# Nanobody changes at the interface with a bacilliredoxin

The target is a bacterial bacilliredoxin of the BrxA/BrxB family.

Target sequence: MQTFRYNPMAVQPMREELTRLGFEELLTPDDVDRALDEPRGTLLMVVNSVCGCSAGAARPGVRLALQHATRPDRLVTVFAGMEVDATDRARSRFTGYAPSSPQIALFKNGQLVHMLERGDIQGRSADAVAVELRSAFDKHCGPVAVG

Starting nanobody, numbered sequentially: QVQLQESGGGLVQAGGSLRLSCAASGSSISDYAMGWYRQAPGKEREFVAGIPDVGLTAYADSVKGRFTISRDNAKNTVYLQMNSLKPEDTAVYYCAVDRNDPFEDTKYLDSPSVYWGQGTQVTVSS

This is the structural model for those sequences.
Amino acid sequence: MQTFRYNPMAVQPMREELTRLGFEELLTPDDVDRALDEPRGTLLMVVNSVCGCSAGAARPGVRLALQHATRPDRLVTVFAGMEVDATDRARSRFTGYAPSSPQIALFKNGQLVHMLERGDIQGRSADAVAVELRSAFDKHCGPVAVG
Amino acid sequence: QVQLQESGGGLVQAGGSLRLSCAASGSSISDYAMGWYRQAPGKEREFVAGIPDVGLTAYADSVKGRFTISRDNAKNTVYLQMNSLKPEDTAVYYCAVDRNDPFEDTKYLDSPSVYWGQGTQVTVSS
């Protein structure tokens, strides 16, 4: 039995906080598979949500982090509580992590390399989230070639 | 850690109303989403209503327009106002908090992050 969706017009501004930054919304499990099955490069996935720590820390933290010179090649997002099946598919790829809202996952060459779960975001400022994300970007998204 | 206690259930005639309360202790609920769930005999527990820490509420289609979830963070309490009750609303009603906040999908209700109340019986007679 599926839990349920918020009013689409009410969540639209929250979606736009990310799409304005160049995030592609993944609306179906197939969309998620196409994004995550790419074997090369870096991809940042945000599990967007209506909760206060998503609004106050996760989305603004991502915005600040993306001002950094080093950043992921692709930006994608799923919306928890709206695209339930796409969100479930994305979470199936977060090996070793329980579902949480929000989540911010960094993939490198198809492998999960960094995760911020709700517990890593809740109670922190947008600036603190941004510092952690920029550090992850420097570590994984830089010009360092790996054989 | 957090403990949840439901109250306000009982026997009511079809078309009647009840107000359920869920008092939390041990931790503040102000930063977490809360939900109401119900389980009728022989059925799986199902989502009824959810209220995030801020903003929007969500409802199962079967109760939309009849039930209202609300919260009072100062009293560390969540409410479910149930109007126009039908016999099919008969169930044990549980409140829950999920420390990871994925309450929108019932497949995660067995997670150790979810804390449940003891439940309160609602019986709607025809």
């Amino acid at each position: 039995m599926q839990t349920f969706r918020y009013n689409p017009m009410a969540v639209q501004p929250m979606r736009e906080e990310l799409t304005r930054l160049g995030f592609e919304e993944l609306l179906t499990p197939d969309d998620v598979d196409r994004a995550l099955d790419e074997p090369r490069g870096t991809l940042l996935m945000v599990v967007n949500s209506v909760c206060g720590c998503s609004a106050g820390a996760a989305r603004p933290g991502v915005r600040l982090a993306l001002q950094h010179a080093t950043r992921p090649d692709r930006l994608v997002t799923v919306f928890a509580g709206m695209e339930v099946d796409a969100t479930d598919r994305a979470r199936s790829r977060f090996t070793g992590y329980a579902p949480s809202s929000p989540q911010i996952a960094l993939f490198k060459n198809g492998q999960l390399v960094h995760m911020l779960e709700r517990g890593d975001i809740q109670g922190r400022s947008a600036d603190a989230v941004a510092v952690e994300l920029r550090s992850a970007f420097d570590k994984h998204c830089g010009p360092v070639a790996v054989g | 850690q957090v403990q949840l206690q439901e109250s306000g259930g009982g026997l009511v005639q079809a078309g009647g109303s009840l107000r359920l309360s869920c008092a939390a202790s041990g931790s503040s609920i102000s930063d977490y989403a809360m939900g109401w769930y119900r389980q009728a005999p022989g059925k799986e527990r199902e989502f009824v209503a959810g209220i995030p820490d801020v903003g929007l509420t969500a409802y199962a289609d079967s109760v939309k327009g009849r039930f209202t979830i609300s919260r009072d963070n100062a009293k560390n309490t969540v409410y479910l106002q149930m109007n126009s009750l039908k016999p099919e609303d008969t169930a044990v009603y549980y409140c829950a908090v999920d420390r990871n906040d994925p309450f929108e999908d019932t497949k995660y209700l067995d997670s150790p992050s979810v804390y449940w109340g003891q439940g309160t019986q609602v019986t709607v007679s025809s």

All structures and binding effects described here are computed, not measured.

## CDR2 and the two sides of CDR3

The first mutant is V54I/D101T. In the starting nanobody, V54 grazes target V50, C51 and G52, while D101 forms a salt bridge with target R118 and a backbone hydrogen bond to target S101. The mutant is a better predicted binder, and both changes are carried forward. I54 rests against target V50 and C51, T101 against target P99 and S100, and binder Y108 gains a hydrogen bond to target R91. Closer packing may outweigh the lost salt bridge, although this mutant cannot separate the two changes.

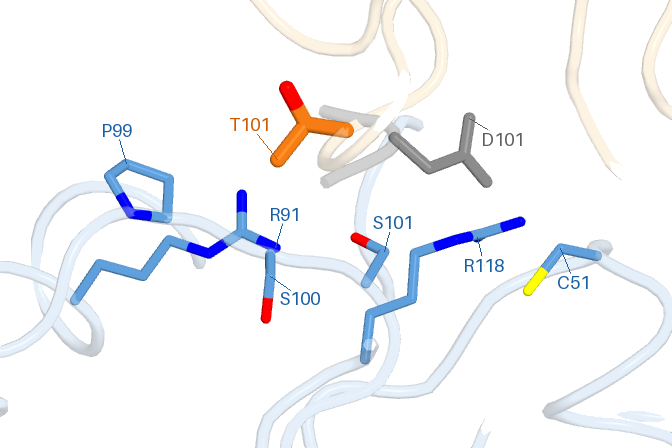
D101T near target P99, S100, S101 and R118, with the old side chain in gray, the new one in orange and target residues in blue. Throughout, dashed lines are the polar contacts of just the one model drawn; the description keeps to bonds found in a majority of the models.

S113G alters a CDR3 residue with no lasting target contact. Predicted binding is improved, and this becomes the best design so far. G113 also stays clear of the target, but binder Y32 gains contact and a hydrogen bond with target Q122, and binder P102 meets target V50. The effect is presumably indirect, with glycine's backbone freedom letting CDR3 settle differently.

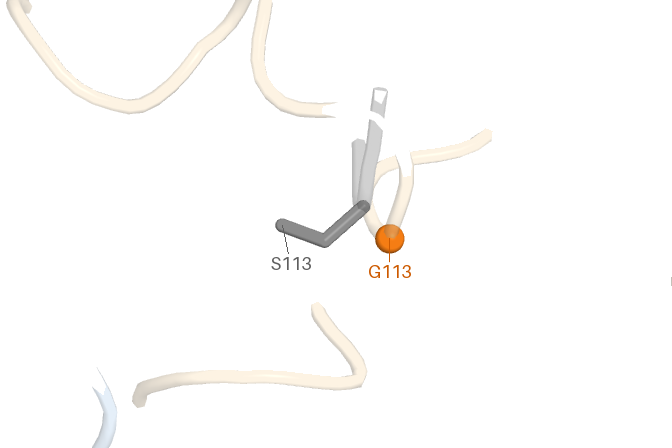
S113G, with no target residue close enough to be drawn.

## The middle of CDR3

E104G/K107S removes two charges. E104 lies against target A80 and G81, pairs with target R91 and hydrogen-bonds to target S101, while K107 pairs with target D88. Predicted binding is sharply reduced relative to the best design so far, and the mutant is dropped. G104 only brushes the target and S107 has no stable partner. Binder D105 takes over the salt bridge to R91, but this apparently cannot replace two well-placed charged side chains.

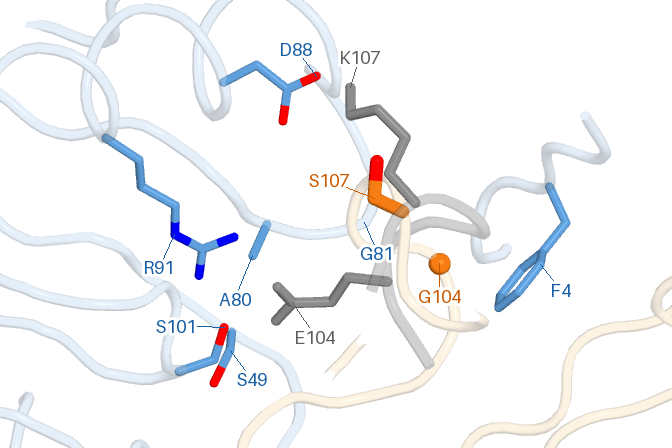
E104G/K107S with target A80, G81, D88, R91 and S101.

P102I replaces a proline that touches target V50 and makes a backbone hydrogen bond to target Y6. The change is predicted to be strongly deleterious and is not kept. I102 lies against target P99 and S100 instead, and binder Y32 loses target Q122. Proline's ring restricts the backbone and probably holds the loop in a shape that isoleucine does not maintain.

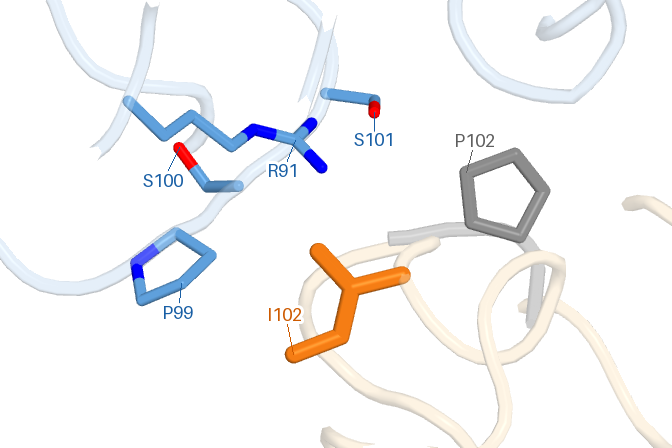
P102I near target P99, S100 and S101, with the old binder laid onto the new pose.

T101D/P102I combines that change with a return to aspartate at position 101, where threonine contacts target S100 and S101. The result is a large predicted loss, so neither is retained. D101 recovers its salt bridge with target R118, but I102 again shifts to target P99 and S100. The restored ion pair does not appear to compensate for the missing proline.

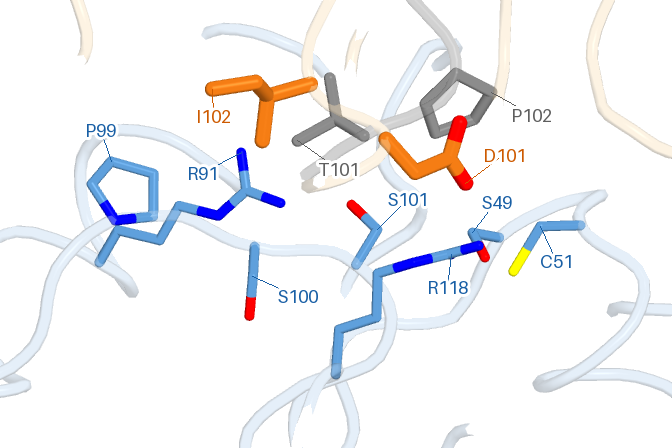
T101D/P102I with target C51, P99, S100, S101 and R118.

Y32R/P102I also replaces the proline, together with a CDR1 tyrosine that lies against target R118 and Q122 and hydrogen-bonds to the latter. This mutant is a much poorer predicted binder and is set aside. Both new side chains make only glancing contacts. Arginine may be unwelcome near the positive R118, but P102I is damaging enough alone that the cost of Y32R is unknown.

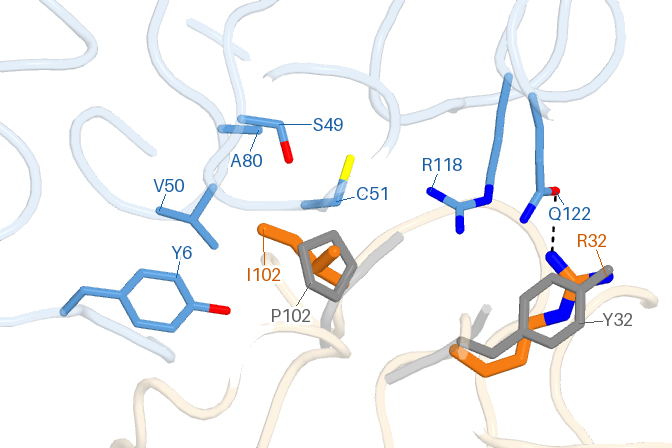
Y32R/P102I with target Y6, V50, R118 and Q122.

## Contacts from the target's N-terminus to R118 and Q122

In A58V/T106F, the original A58 sits against target F4 and Y6, and T106 against target Q2. The pair is predicted to destabilize the complex markedly and is discarded. V58 keeps the same partners, whereas F106 finds none. Extra bulk may fit poorly at either site, but the contacts do not explain so large a loss.

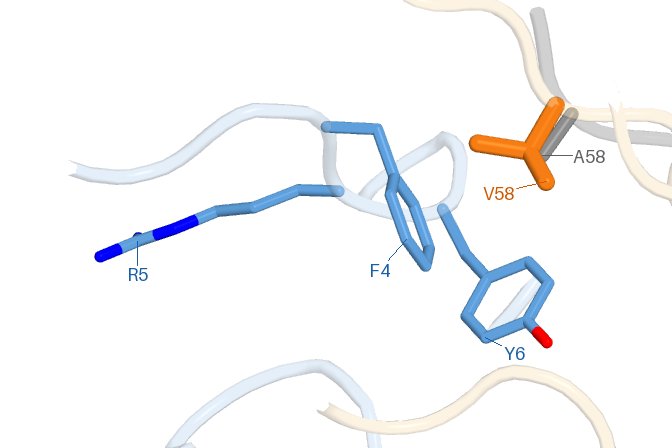
A58V with target F4, R5 and Y6.

Y32D/D105S replaces the tyrosine at target R118 and Q122, along with an aspartate that just reaches target V84. Predicted binding falls steeply, and neither change is kept. D32 has no lasting contact, and S105 skims the target's first residues. The backbone hydrogen bonds from binder D31 to target R118 and from binder P102 to target Y6 also disappear. Losing the aromatic ring is a plausible cause, though it is not isolated.

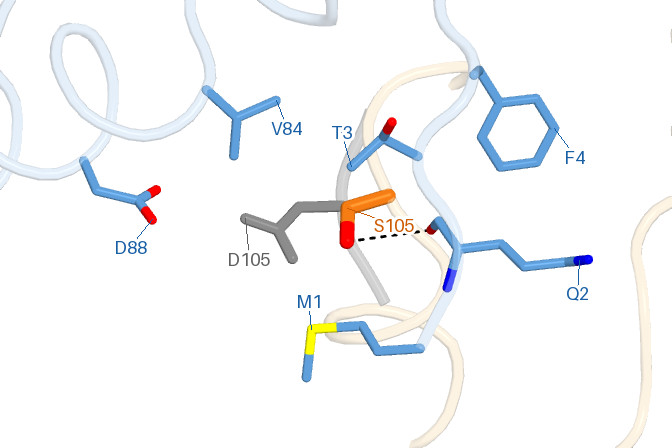
D105S with target M1, Q2, T3, F4, V84 and D88.

E104G alone removes the side chain that engages target A80, G81, R91 and S101. It too gives a large predicted loss and is rejected. G104 makes only faint contacts, and binder D105 steps in at both R91 and S101, while the hydrogen bonds from binder P102 to target Y6 and from binder Y32 to target Q122 are lost. Glutamate probably anchors the loop as well as supplying charge. Its removal could account for the E104G/K107S result without any contribution from K107S.

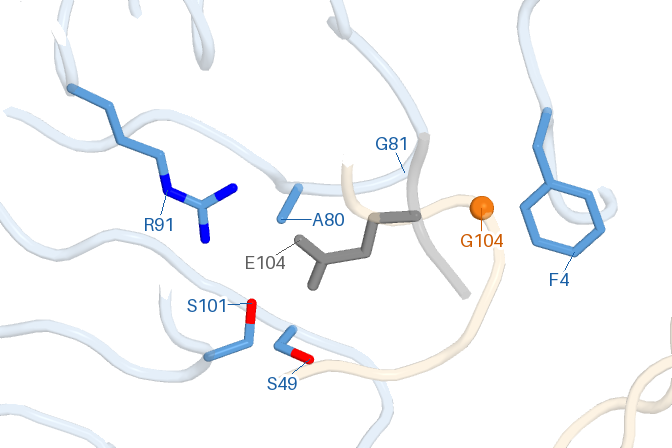
E104G with target A80, G81, R91 and S101.

P102Y/Y108G exchanges the proline at target Y6 and V50 and removes a tyrosine that contacts target P99 and hydrogen-bonds to target R91. The mutant is predicted to bind far less well and is not carried forward. Y102 reaches target C51 and hydrogen-bonds to target R118, but G108 touches nothing consistently. Binder P52 and L56 also lose target Y6 and V50, respectively, suggesting that the disturbance spreads to CDR2.

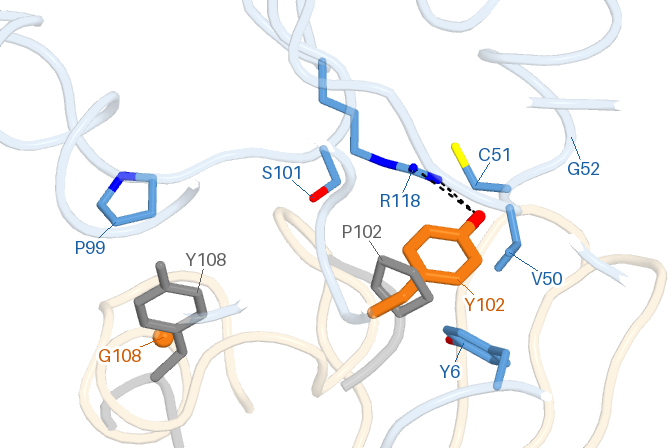
P102Y/Y108G with target Y6, V50, C51, P99 and R118.

## The target's cysteine loop and the surface around R91

I54P/K107F changes an isoleucine that now rests on target G52 and the lysine paired with target D88. Predicted binding is greatly reduced, and the pair is dropped. P54 only grazes target V50, F107 has no stable contact, and binder D53 loses its hydrogen bond to the backbone of G52. Proline may distort CDR2, and phenylalanine cannot form the salt bridge, so either could be responsible.

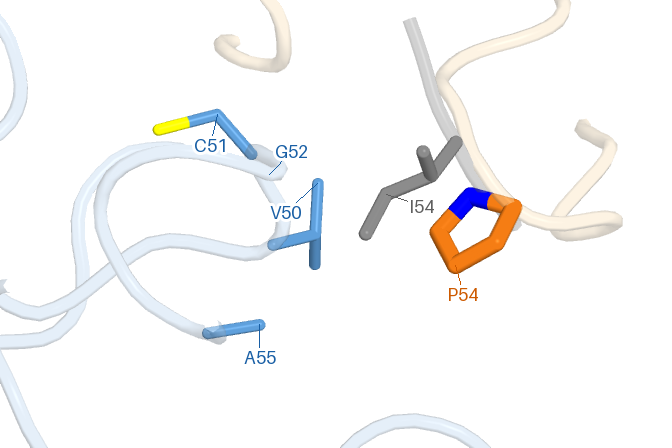
I54P with target V50, C51 and G52.

N100K/D105Q alters N100, whose backbone hydrogen-bonds to that of target S101, and D105, at the edge of target V84. The combination is predicted to be highly deleterious and is not adopted. K100 keeps the backbone bond and touches target S100, while Q105 contacts V84 and hydrogen-bonds to target D88. Only the contact between binder T101 and target S101 is lost, so the contacts give little explanation. Added positive charge near target R118 is one possibility.

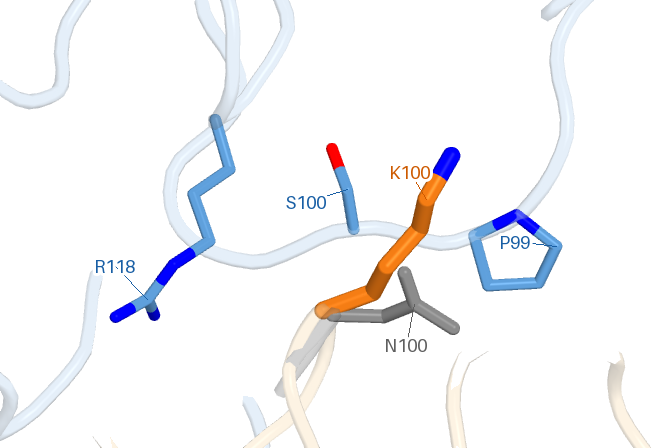
N100K with target P99, S100 and R118.

T101D by itself restores the starting residue where threonine lies against target S100 and S101. This is a much poorer predicted binder than the best design so far, and T101 stays. D101 forms a salt bridge with target R91 and hydrogen bonds to S101, but binder Y32 loses its bond to target Q122 and binder P102 leaves target V50. Whether it pairs with R91 or R118, aspartate seems to suit this site less than a small neutral side chain, perhaps because burying a charge is costly. This suggests that D101T contributed to the first mutant's gain.

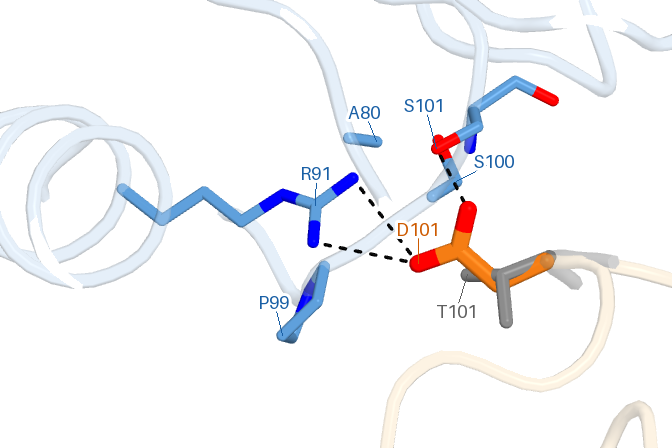
T101D with target R91, P99, S100 and S101.

F103Y/D105E makes two conservative changes, at a phenylalanine against target F4 and the aspartate near target V84. A large predicted loss follows, and both are discarded. Y103 still contacts F4 and E105 gains a salt bridge with target R91, but binder P52 loses target Y6 and V50. The longer acid may pull the loop toward R91 at the expense of CDR2, although the added hydroxyl could also be at fault.

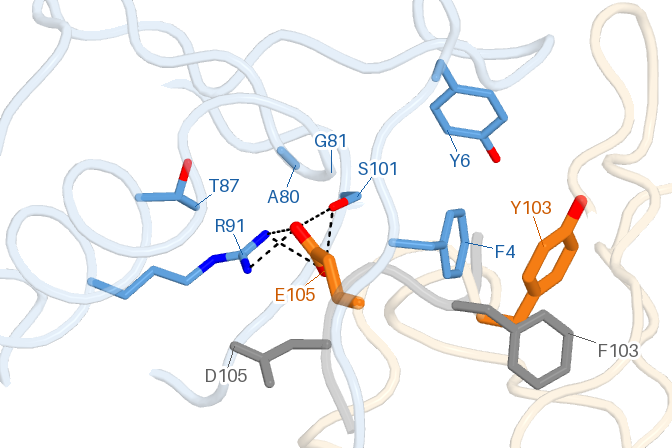
F103Y/D105E with target F4, Y6, R91 and S101.

D53I/F103Y pairs the same change beside target F4 with removal of the aspartate that hydrogen-bonds to the backbone of target G52. Predicted binding is far worse, and the mutant is rejected. The complex cannot be modelled reliably, so no new contacts can be assigned. Isoleucine lacks a hydrogen-bonding side chain, which may matter, but neither change is tested alone.

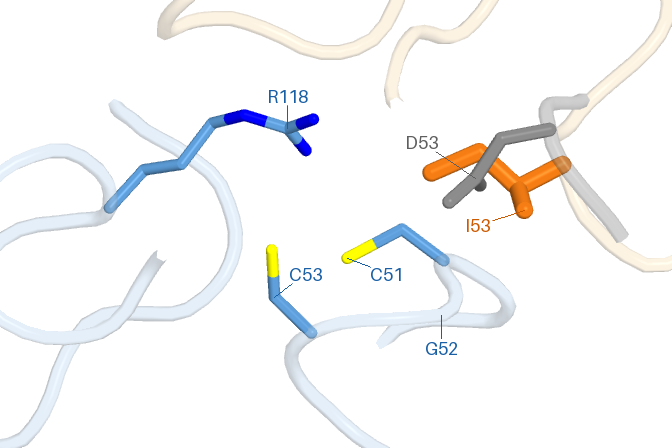
D53I with target C51, G52, C53 and R118.

T106S trims a methyl group from the residue touching target Q2. The change is predicted to be about neutral and is not carried forward. S106 makes only a passing contact with target R5, suggesting that the Q2 contact contributes little.

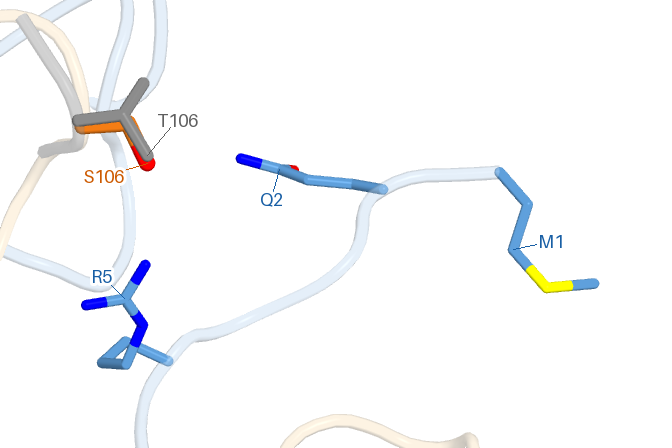
T106S with target M1, Q2 and R5.

## What the target favors in a binder

The best design overall is V54I/D101T/S113G. It is a far better predicted binder than the starting nanobody, and its interface is modelled with confidence.

Final sequence: QVQLQESGGGLVQAGGSLRLSCAASGSSISDYAMGWYRQAPGKEREFVAGIPDIGLTAYADSVKGRFTISRDNAKNTVYLQMNSLKPEDTAVYYCAVDRNTPFEDTKYLDSPGVYWGQGTQVTVSS

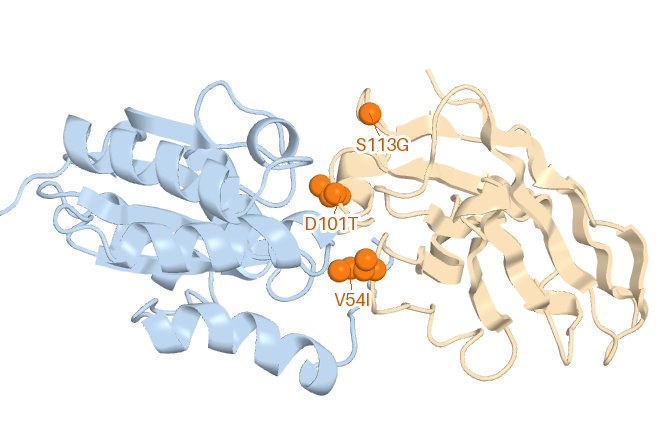
The final complex, with the target in pale blue, the binder in pale orange and side chains that differ from the start as orange spheres.

The predictions most clearly favor four CDR3 residues, each supported by a single change: small, neutral T101 against target S100 and S101; rigid P102 at target Y6 and V50; acidic E104 reaching target R91 and S101; and flexible G113 away from the interface. Position 106 tolerates either threonine or serine.

Other preferences rest on paired changes or modelled contacts and are less certain. The target's hydrophobic patch of F4, Y6 and V50 is covered by nonpolar binder residues F47, P52, L56, A58 and F103. Its cysteine loop takes a hydrogen bond from binder D53 and nonpolar contact from I54. Binder Y32 at target R118 and Q122, and binder Y108 at target P99 and R91, each supply an aromatic ring and a hydrogen bond, while binder K107 complements target D88.

The predictions argue against aspartate at 101, replacing the proline at 102 and removing the side chain at 104. They also give little reason to pursue new salt bridges for their own sake, since several mutants gain one while losing contacts elsewhere and are much poorer predicted binders.